Side-chain replacements in a minibinder against a DUF4365 protein

The target was a DUF4365 domain-containing protein from Cyanophyceae, possibly one domain of a longer chain. Its site was a mostly helical surface rich in aromatic and aliphatic side chains.

Target sequence: MENKSCFHWIVRNNFDDADFWLVNKGSLKDLGNPVKQFQPYYTGLKCPVLILPEYGYYLCVYFQQIGVWRKYAIGATNYQSLRITDIRRIFNELSQQHSMQYNGGINVKITY

Starting 81-residue minibinder: MKEKIDFLLEVKDAEDAEKVFEVLMELGDEMLNVESEEEFEEYIKKLNEVARKKPSLAFLIFVIEKLAKEEKEKEKEEKNQ

Folding the sequences together gives this model.
């Protein structure tokens, strides 16, 4: 297995060293919205080495726009949340799938 | 399509990230609106060329292609019903 930091998203709450943060509480239309200001209760993401933070940020804008987070929302209609484990799984599964597509298998190569 | 692919091949830094994303979304929408599988595969071919030449865009392209392929498979299933 290659270096995890090349394809691994670090996802934590109270993560002031993250590249950006996702709104994880509120109305459905706000859930998953990326912001560039730290809040201890927002879920922070640090992109893998392969992914430039600004590209990761706009990917999250896209995910929010197309409603990726709607099926993961939990709670009452006017106060919903996203679980950090769901956020972590989605991003890391996408990166894993991407690495397997280019590698055709278990070994991962980063070609620049 | 050609103009947008050329932009992605020529972009040189992440400072244009919002524009890069807008162009990728537009290409994704165009791919879903083509009339034939041959046209859809031409978009895939061109996007894969960008990903190969611009590794910093490869993950975004992977995600755009994945979502477009899933939508096309859904449309094929509905048509066959």
């Amino acid at each position: 297995m290659e270096n995890k930091s090349c394809f691994h998203w670090i996802v934590r709450n109270n993560f002031d060293d993250a590249d950006f943060w996702l709104v994880n509480k509120g109305s459905l239309k706000d859930l998953g919205n990326p912001v560039k200001q730290f809040q201890p209760y927002y879920t922070g993401l640090k992109c893998p080495v392969l992914i430039l933070p600004e590209y990761g940020y706009y990917l999250c804008v896209y995910f929010q726009q197309i409603g990726v987070w709607r099926k993961y929302a939990i709670g009452a209609t006017n106060y919903q949340s996203l679980r950090i484990t769901d956020i972590r799984r989605i991003f890391n599964e996408l990166s894993q799938q991407h690495s397997m597509q280019y590698n055709g298998g278990i070994n991962v190569k980063i070609t620049y | 399509m050609k103009e947008k692919i050329d932009f992605l091949l020529e972009v040189k830094d992440a400072e244009d990230a919002e524009k890069v994303f807008e162009v990728l979304m537009e290409l994704g929408d165009e791919m879903l609106n083509v009339e034939s599988e041959e046209e859809f595969e031409e978009y895939i071919k061109k996007l894969n060329e960008v990903a190969r030449k611009k590794p910093s865009l490869a993950f975004l392209i992977f995600v755009i292609e994945k979502l477009a392929k899933e939508e096309k498979e859904k449309e094929k299933e509905e048509k066959n019903q």

At the start, binder helix 2 lay along target Y55, Y58 and Y62, while binder helix 4 shared part of that face and reached the target helix carrying L94 and H98. All structures and outcomes were computed predictions, and none was checked by experiment. Each variant was compared with its parent, the best design up to that point.

K46N+F62A ranked worse than the starting design. Binder position 46, in helix 3, had no consistent target contact with either side chain. Binder F62, in helix 4, had rested against target L94, Q97, H98 and Q101, whereas alanine reached only H98, and binder K66 lost its hydrogen bond to target Q97. The missing ring was the likelier cause, though this pair could not establish it.

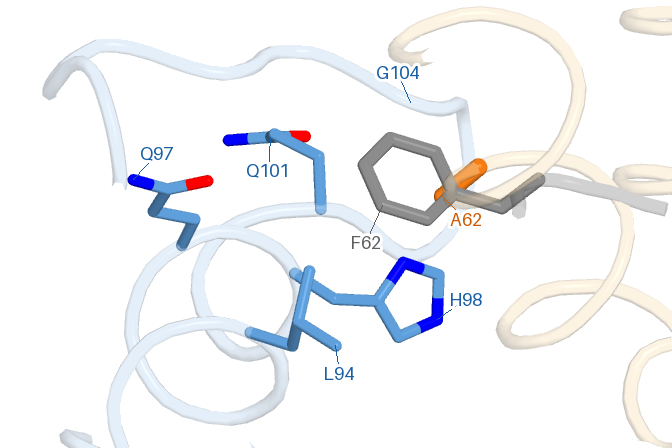
Binder F62A near target L94, Q97, H98 and Q101, with the old side chain gray, the new one orange and target residues blue. Each close-up shows one of several predicted models, with close polar atoms joined by dashes; the description keeps to bonds found in a majority of the models.

F21L outperformed the starting design in silico and became the parent. In binder helix 2, phenylalanine had touched target Y58 and Y62, while leucine kept Y58 and met target L59 instead of Y62. The smaller, branched side chain may have settled more easily between the tyrosines.

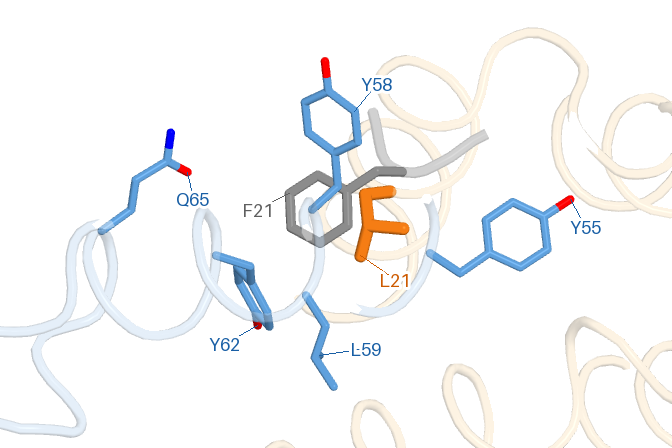
Binder F21L with target Y55, Y58, L59, Y62 and Q65.

S56G+L57M underperformed the new parent. In binder helix 4, position 56 only grazed target L52 and Y55 both before and after, and methionine lay against Y55 as leucine had. Binder L21 shifted from target L59 to Y62, but contacts at the replaced positions offered no explanation.

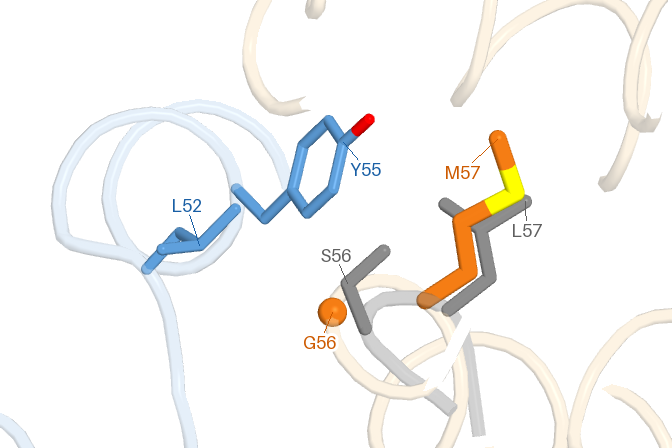
Binder S56G+L57M beside target L52 and Y55.

With A17E+E18D, the design ranked far worse. In helix 2, binder A17 had nestled among target E54, Y55 and Y58, and binder E18 had leaned on Y58. The variant could not be placed reliably on the target, so its contacts were unknown. A larger, negative side chain beside target E54 could have brought crowding and repulsion, though the shortening at binder position 18 may also have mattered.

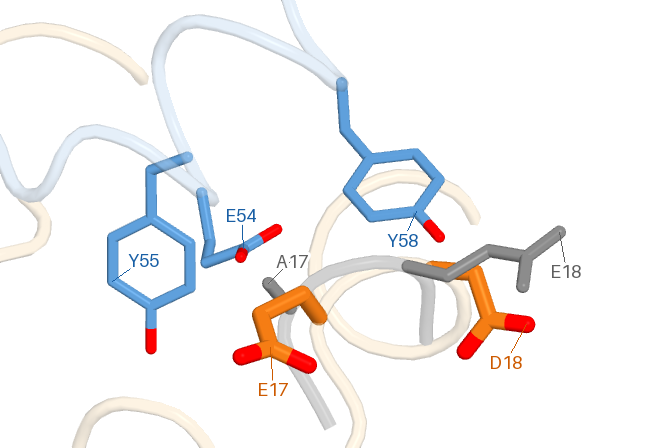
Binder A17E+E18D with target E54, Y55 and Y58.

L57M alone ranked level with the parent and was not kept. Both side chains lay against target Y55, suggesting that this ring accepted either flexible hydrophobic partner.

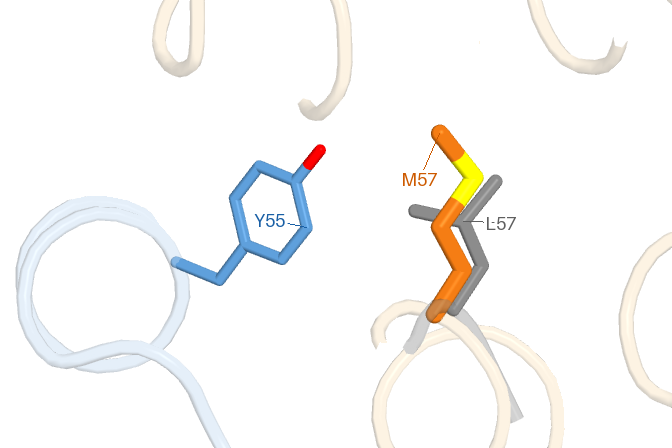
Binder L57M next to target Y55.

F59V underperformed by a wide margin. Binder F59, in helix 4, had filled a pocket lined by target W9, I51, L59, L94, S95 and H98. Valine no longer reached W9, L59 or S95, and binder K66 lost its hydrogen bond to target Q97. The short side chain probably left much of the pocket empty.

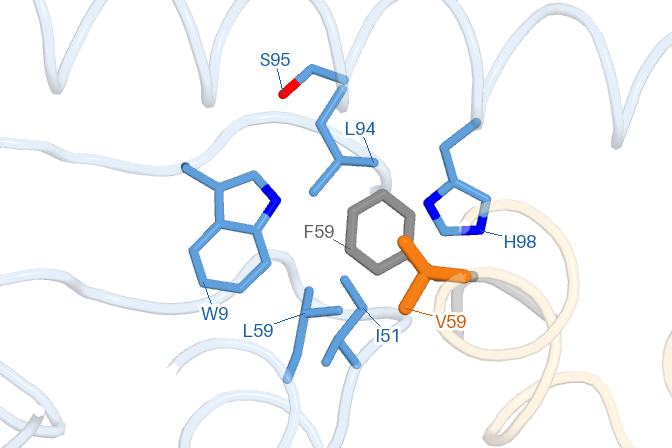
Binder F59V among target W9, I51, L59, L94, S95 and H98.

A17Y ranked far below the parent. Tyrosine touched the same target residues as alanine, E54, Y55 and Y58, so no lost contact accounted for the drop. A plausible reading was that binder helix 2 approached the target closely here, with comfortable room for a methyl group but not a ring.

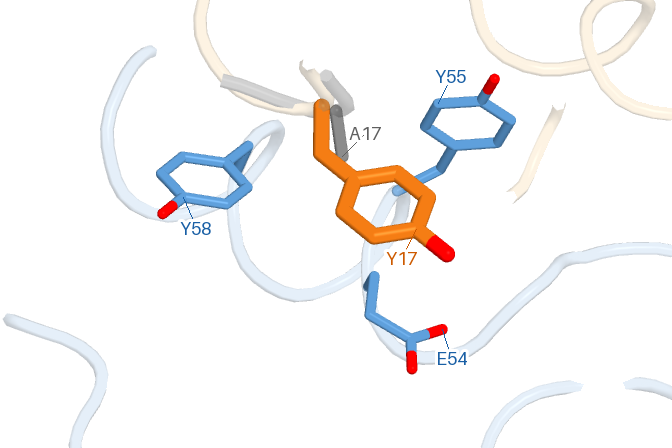
Binder A17Y with target E54, Y55 and Y58.

The F59Y variant ranked worse. Tyrosine stayed in the pocket and formed hydrogen bonds to target W9 and S95, including the S95 backbone. It lost contact with target L94, however, and the bond from binder K66 to target Q97 disappeared. The new bonds apparently did not repay the cost of accommodating a hydroxyl and stripping its water.

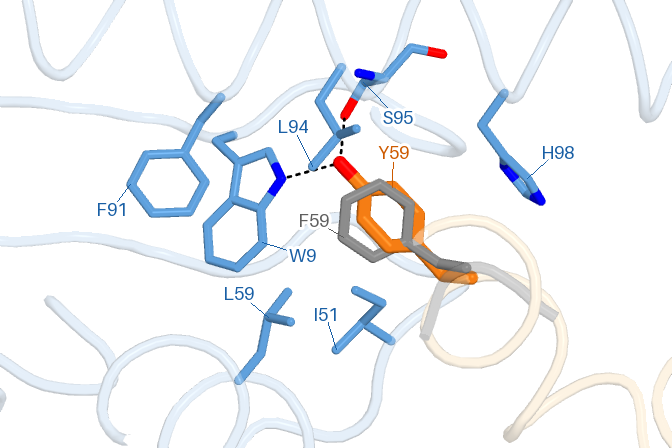
Binder F59Y among target W9, I51, L59, F91, L94, S95 and H98.

On its own, F62A underperformed in silico. Alanine retained target H98 but gave up Q97 and Q101, and binder K66 again lost its hydrogen bond to Q97. The replacement was thus unfavorable without K46N, probably because a methyl group could not cover these long polar side chains as a flat ring did.

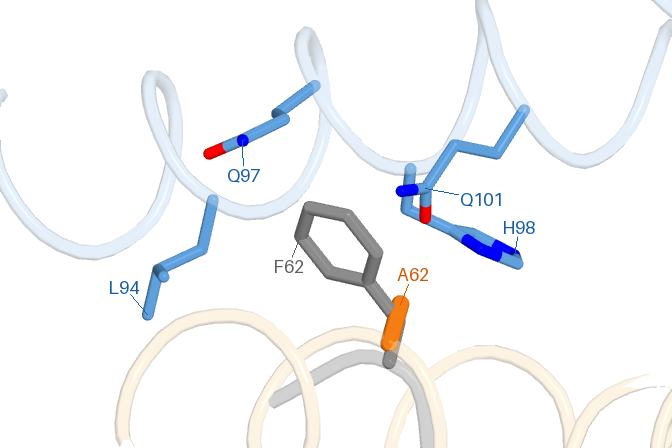
Binder F62A facing target L94, Q97, H98 and Q101.

A14G+L57M left the ranking essentially unchanged, and the parent stayed. Binder A14, in a loop, had only skimmed target L52 and Y55. Glycine made a backbone hydrogen bond to Y55, which binder M57 also touched, while binder D13 lost contact with target L52. The gain and loss may have offset each other.

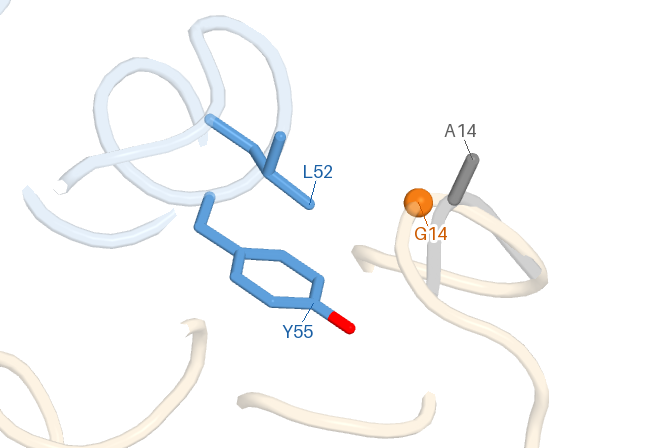
Binder A14G near target L52 and Y55.

A17G+F62L ranked worse than the parent. Glycine made only faint contact with target E54, Y55 and Y58, where alanine had fitted closely. Leucine at binder position 62 kept target Q97, H98 and Q101, while binder F59 lost target S95. Removing the methyl group may have loosened the fit or the helix, but the effects of the two replacements were not separated.

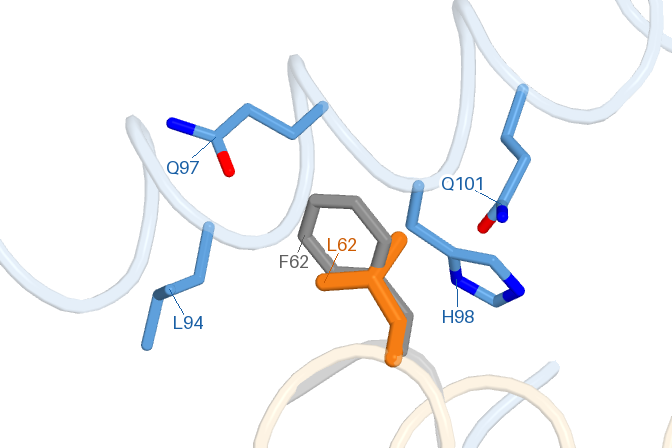
Binder F62L with target L94, Q97, H98 and Q101.

M25K+L67F ranked better, and both replacements joined F21L in the parent. Lysine in binder helix 2 lay against target Y62 just as methionine had. In helix 4, binder L67 had touched only target Y62, whereas phenylalanine also reached target F63, I66 and V68. Wider coverage of this hydrophobic patch was the likelier source of the gain, although neither replacement was tested alone.

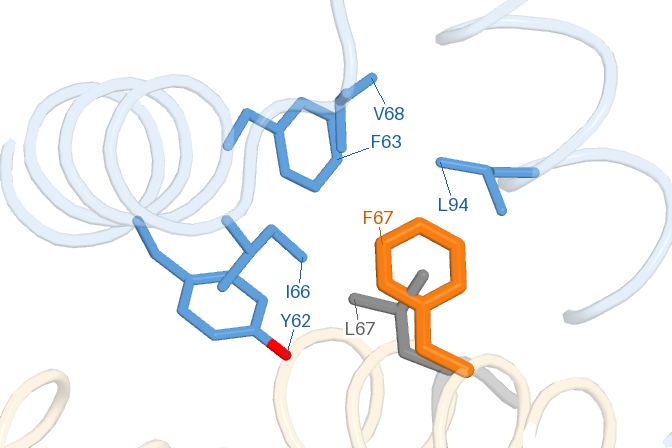
Binder L67F with target Y62, F63, I66, V68 and L94.

Repeated on this parent, F59Y again underperformed. Tyrosine formed hydrogen bonds to target W9 and S95 and this time kept L94, but lost its nonpolar contact with W9. Binder K66 once more lost its bond to target Q97. Both results suggested that the pocket preferred a ring without a hydroxyl.

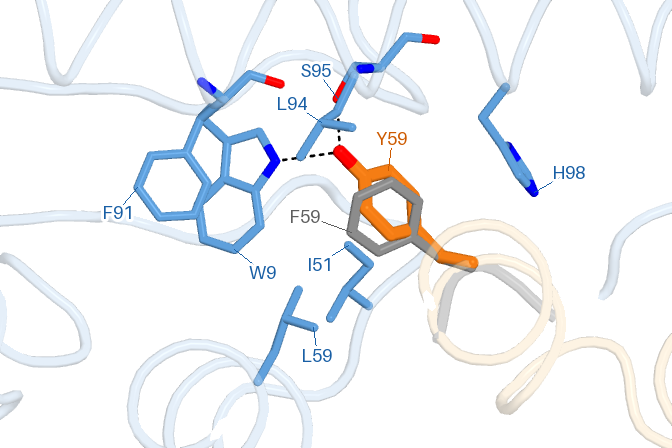
Binder F59Y surrounded by target W9, I51, L59, F91, L94, S95 and H98.

A58S made no appreciable difference to the ranking and was set aside. Alanine in binder helix 4 had scarcely reached target H98, while serine formed a hydrogen bond to it and touched target Y102. At the edge of the interface, such a bond may simply have replaced one to water.

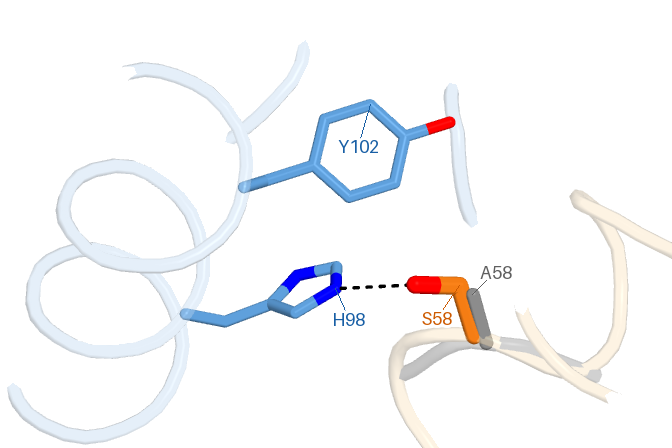
Binder A58S beside target H98 and Y102.

L21F+L57M ranked far worse. The restored phenylalanine left target L59 and spread over Y58, V61, Y62 and Q65, while methionine kept target Y55. Elsewhere, binder F59 lost target W9 and binder L60 lost target L59. Since L57M had been neutral on an earlier parent, the bulk at binder position 21 was the stronger suspect, perhaps disturbing the seating of helix 4.

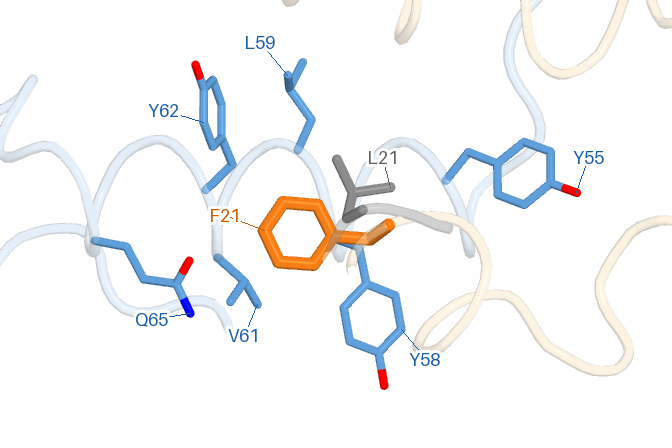
Binder L21F with target Y55, Y58, L59, V61, Y62 and Q65.

S56G alone was on a par with the parent and was not carried forward. Serine had brushed target L52 and Y55, and glycine brushed only Y55. Each half of the unfavorable S56G+L57M pair had therefore been neutral alone, though on different parents.

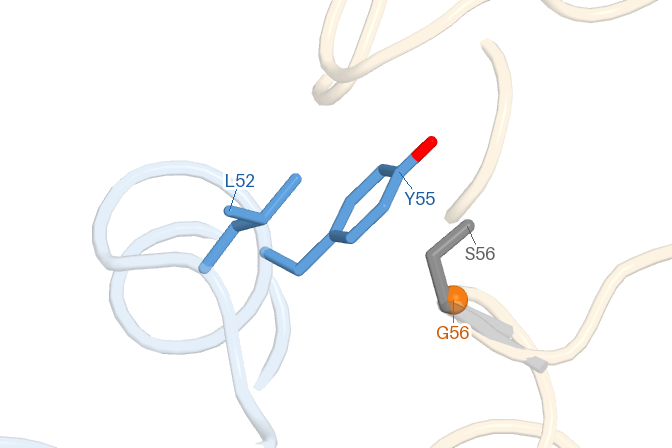
Binder S56G near target L52 and Y55.

E65K neither outperformed nor underperformed the parent, which was retained. Neither side chain at this position in binder helix 4 made lasting contact with the target, which probably explained why the charge reversal mattered so little.

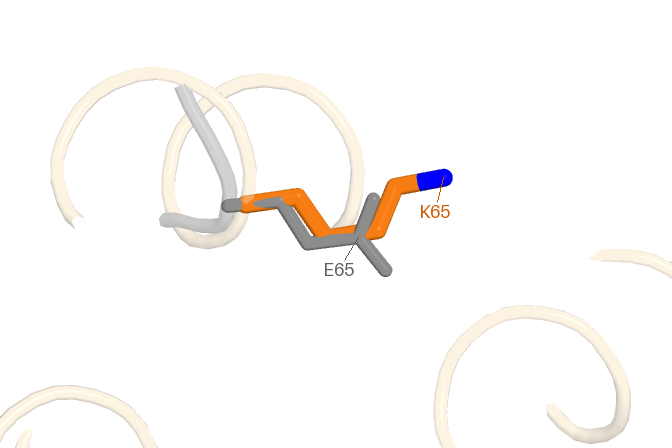
Binder E65K, with no target residue near enough to be drawn.

D13L+F59Q underperformed heavily in silico. Binder D13, in a loop, had rested on target L52, whereas leucine only grazed target Y55. Glutamine at binder position 59 formed hydrogen bonds to target W9 and H98 but lost L59 and S95. Binder S56 gained a backbone hydrogen bond to target L50, and binder L60 lost target Y55. A polar side chain in the pocket probably contributed, although D13L could not be excluded.

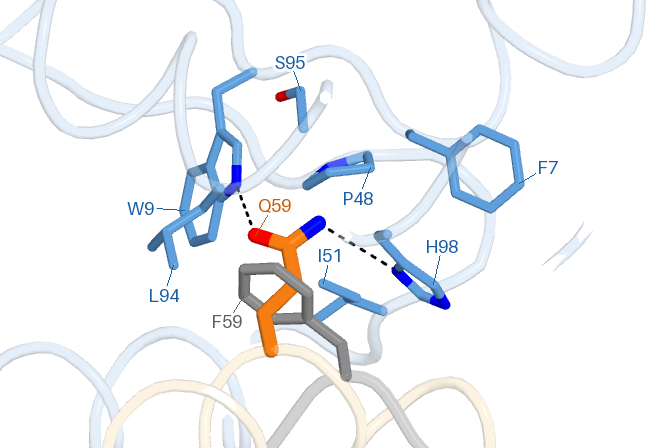
Binder F59Q among target F7, W9, P48, I51, L94, S95 and H98.

The best design overall carried F21L+M25K+L67F. It ranked far better than the start, and its interface was predicted with confidence.

Final sequence: MKEKIDFLLEVKDAEDAEKVLEVLKELGDEMLNVESEEEFEEYIKKLNEVARKKPSLAFLIFVIEKFAKEEKEKEKEEKNQ

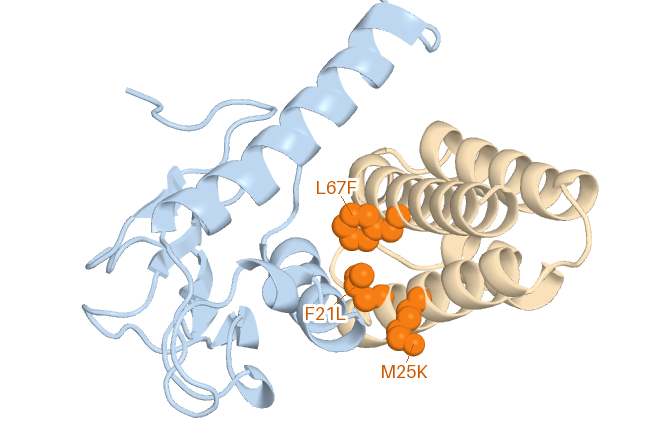
The final complex, with the target pale blue, the binder pale orange and the side chains changed by F21L+M25K+L67F as orange spheres.

Against this target, the predictions favored a mostly hydrophobic face with closely matched side-chain sizes. On binder helix 4, they favored phenylalanine at 59 for the pocket between target W9 and L94, a large side chain such as phenylalanine at 62 over target Q97, H98 and Q101, and phenylalanine at 67, tested only together with binder K25, for the patch around target F63 and I66. On binder helix 2 they favored smaller residues, with alanine at 17 against target Y55 and Y58 and leucine at 21 reaching target L59. Binder V20, L60, V63, I64 and K66 also lined the interface but were never varied.

The predictions disfavored a short or more polar side chain at binder position 59, truncation at 62, and aromatic bulk at 17 or 21. Glycine or glutamate at 17 also looked unfavorable, though each appeared only in a pair. No variant that added a hydrogen bond ranked better, so close nonpolar fit was the more promising route to stronger predicted binding.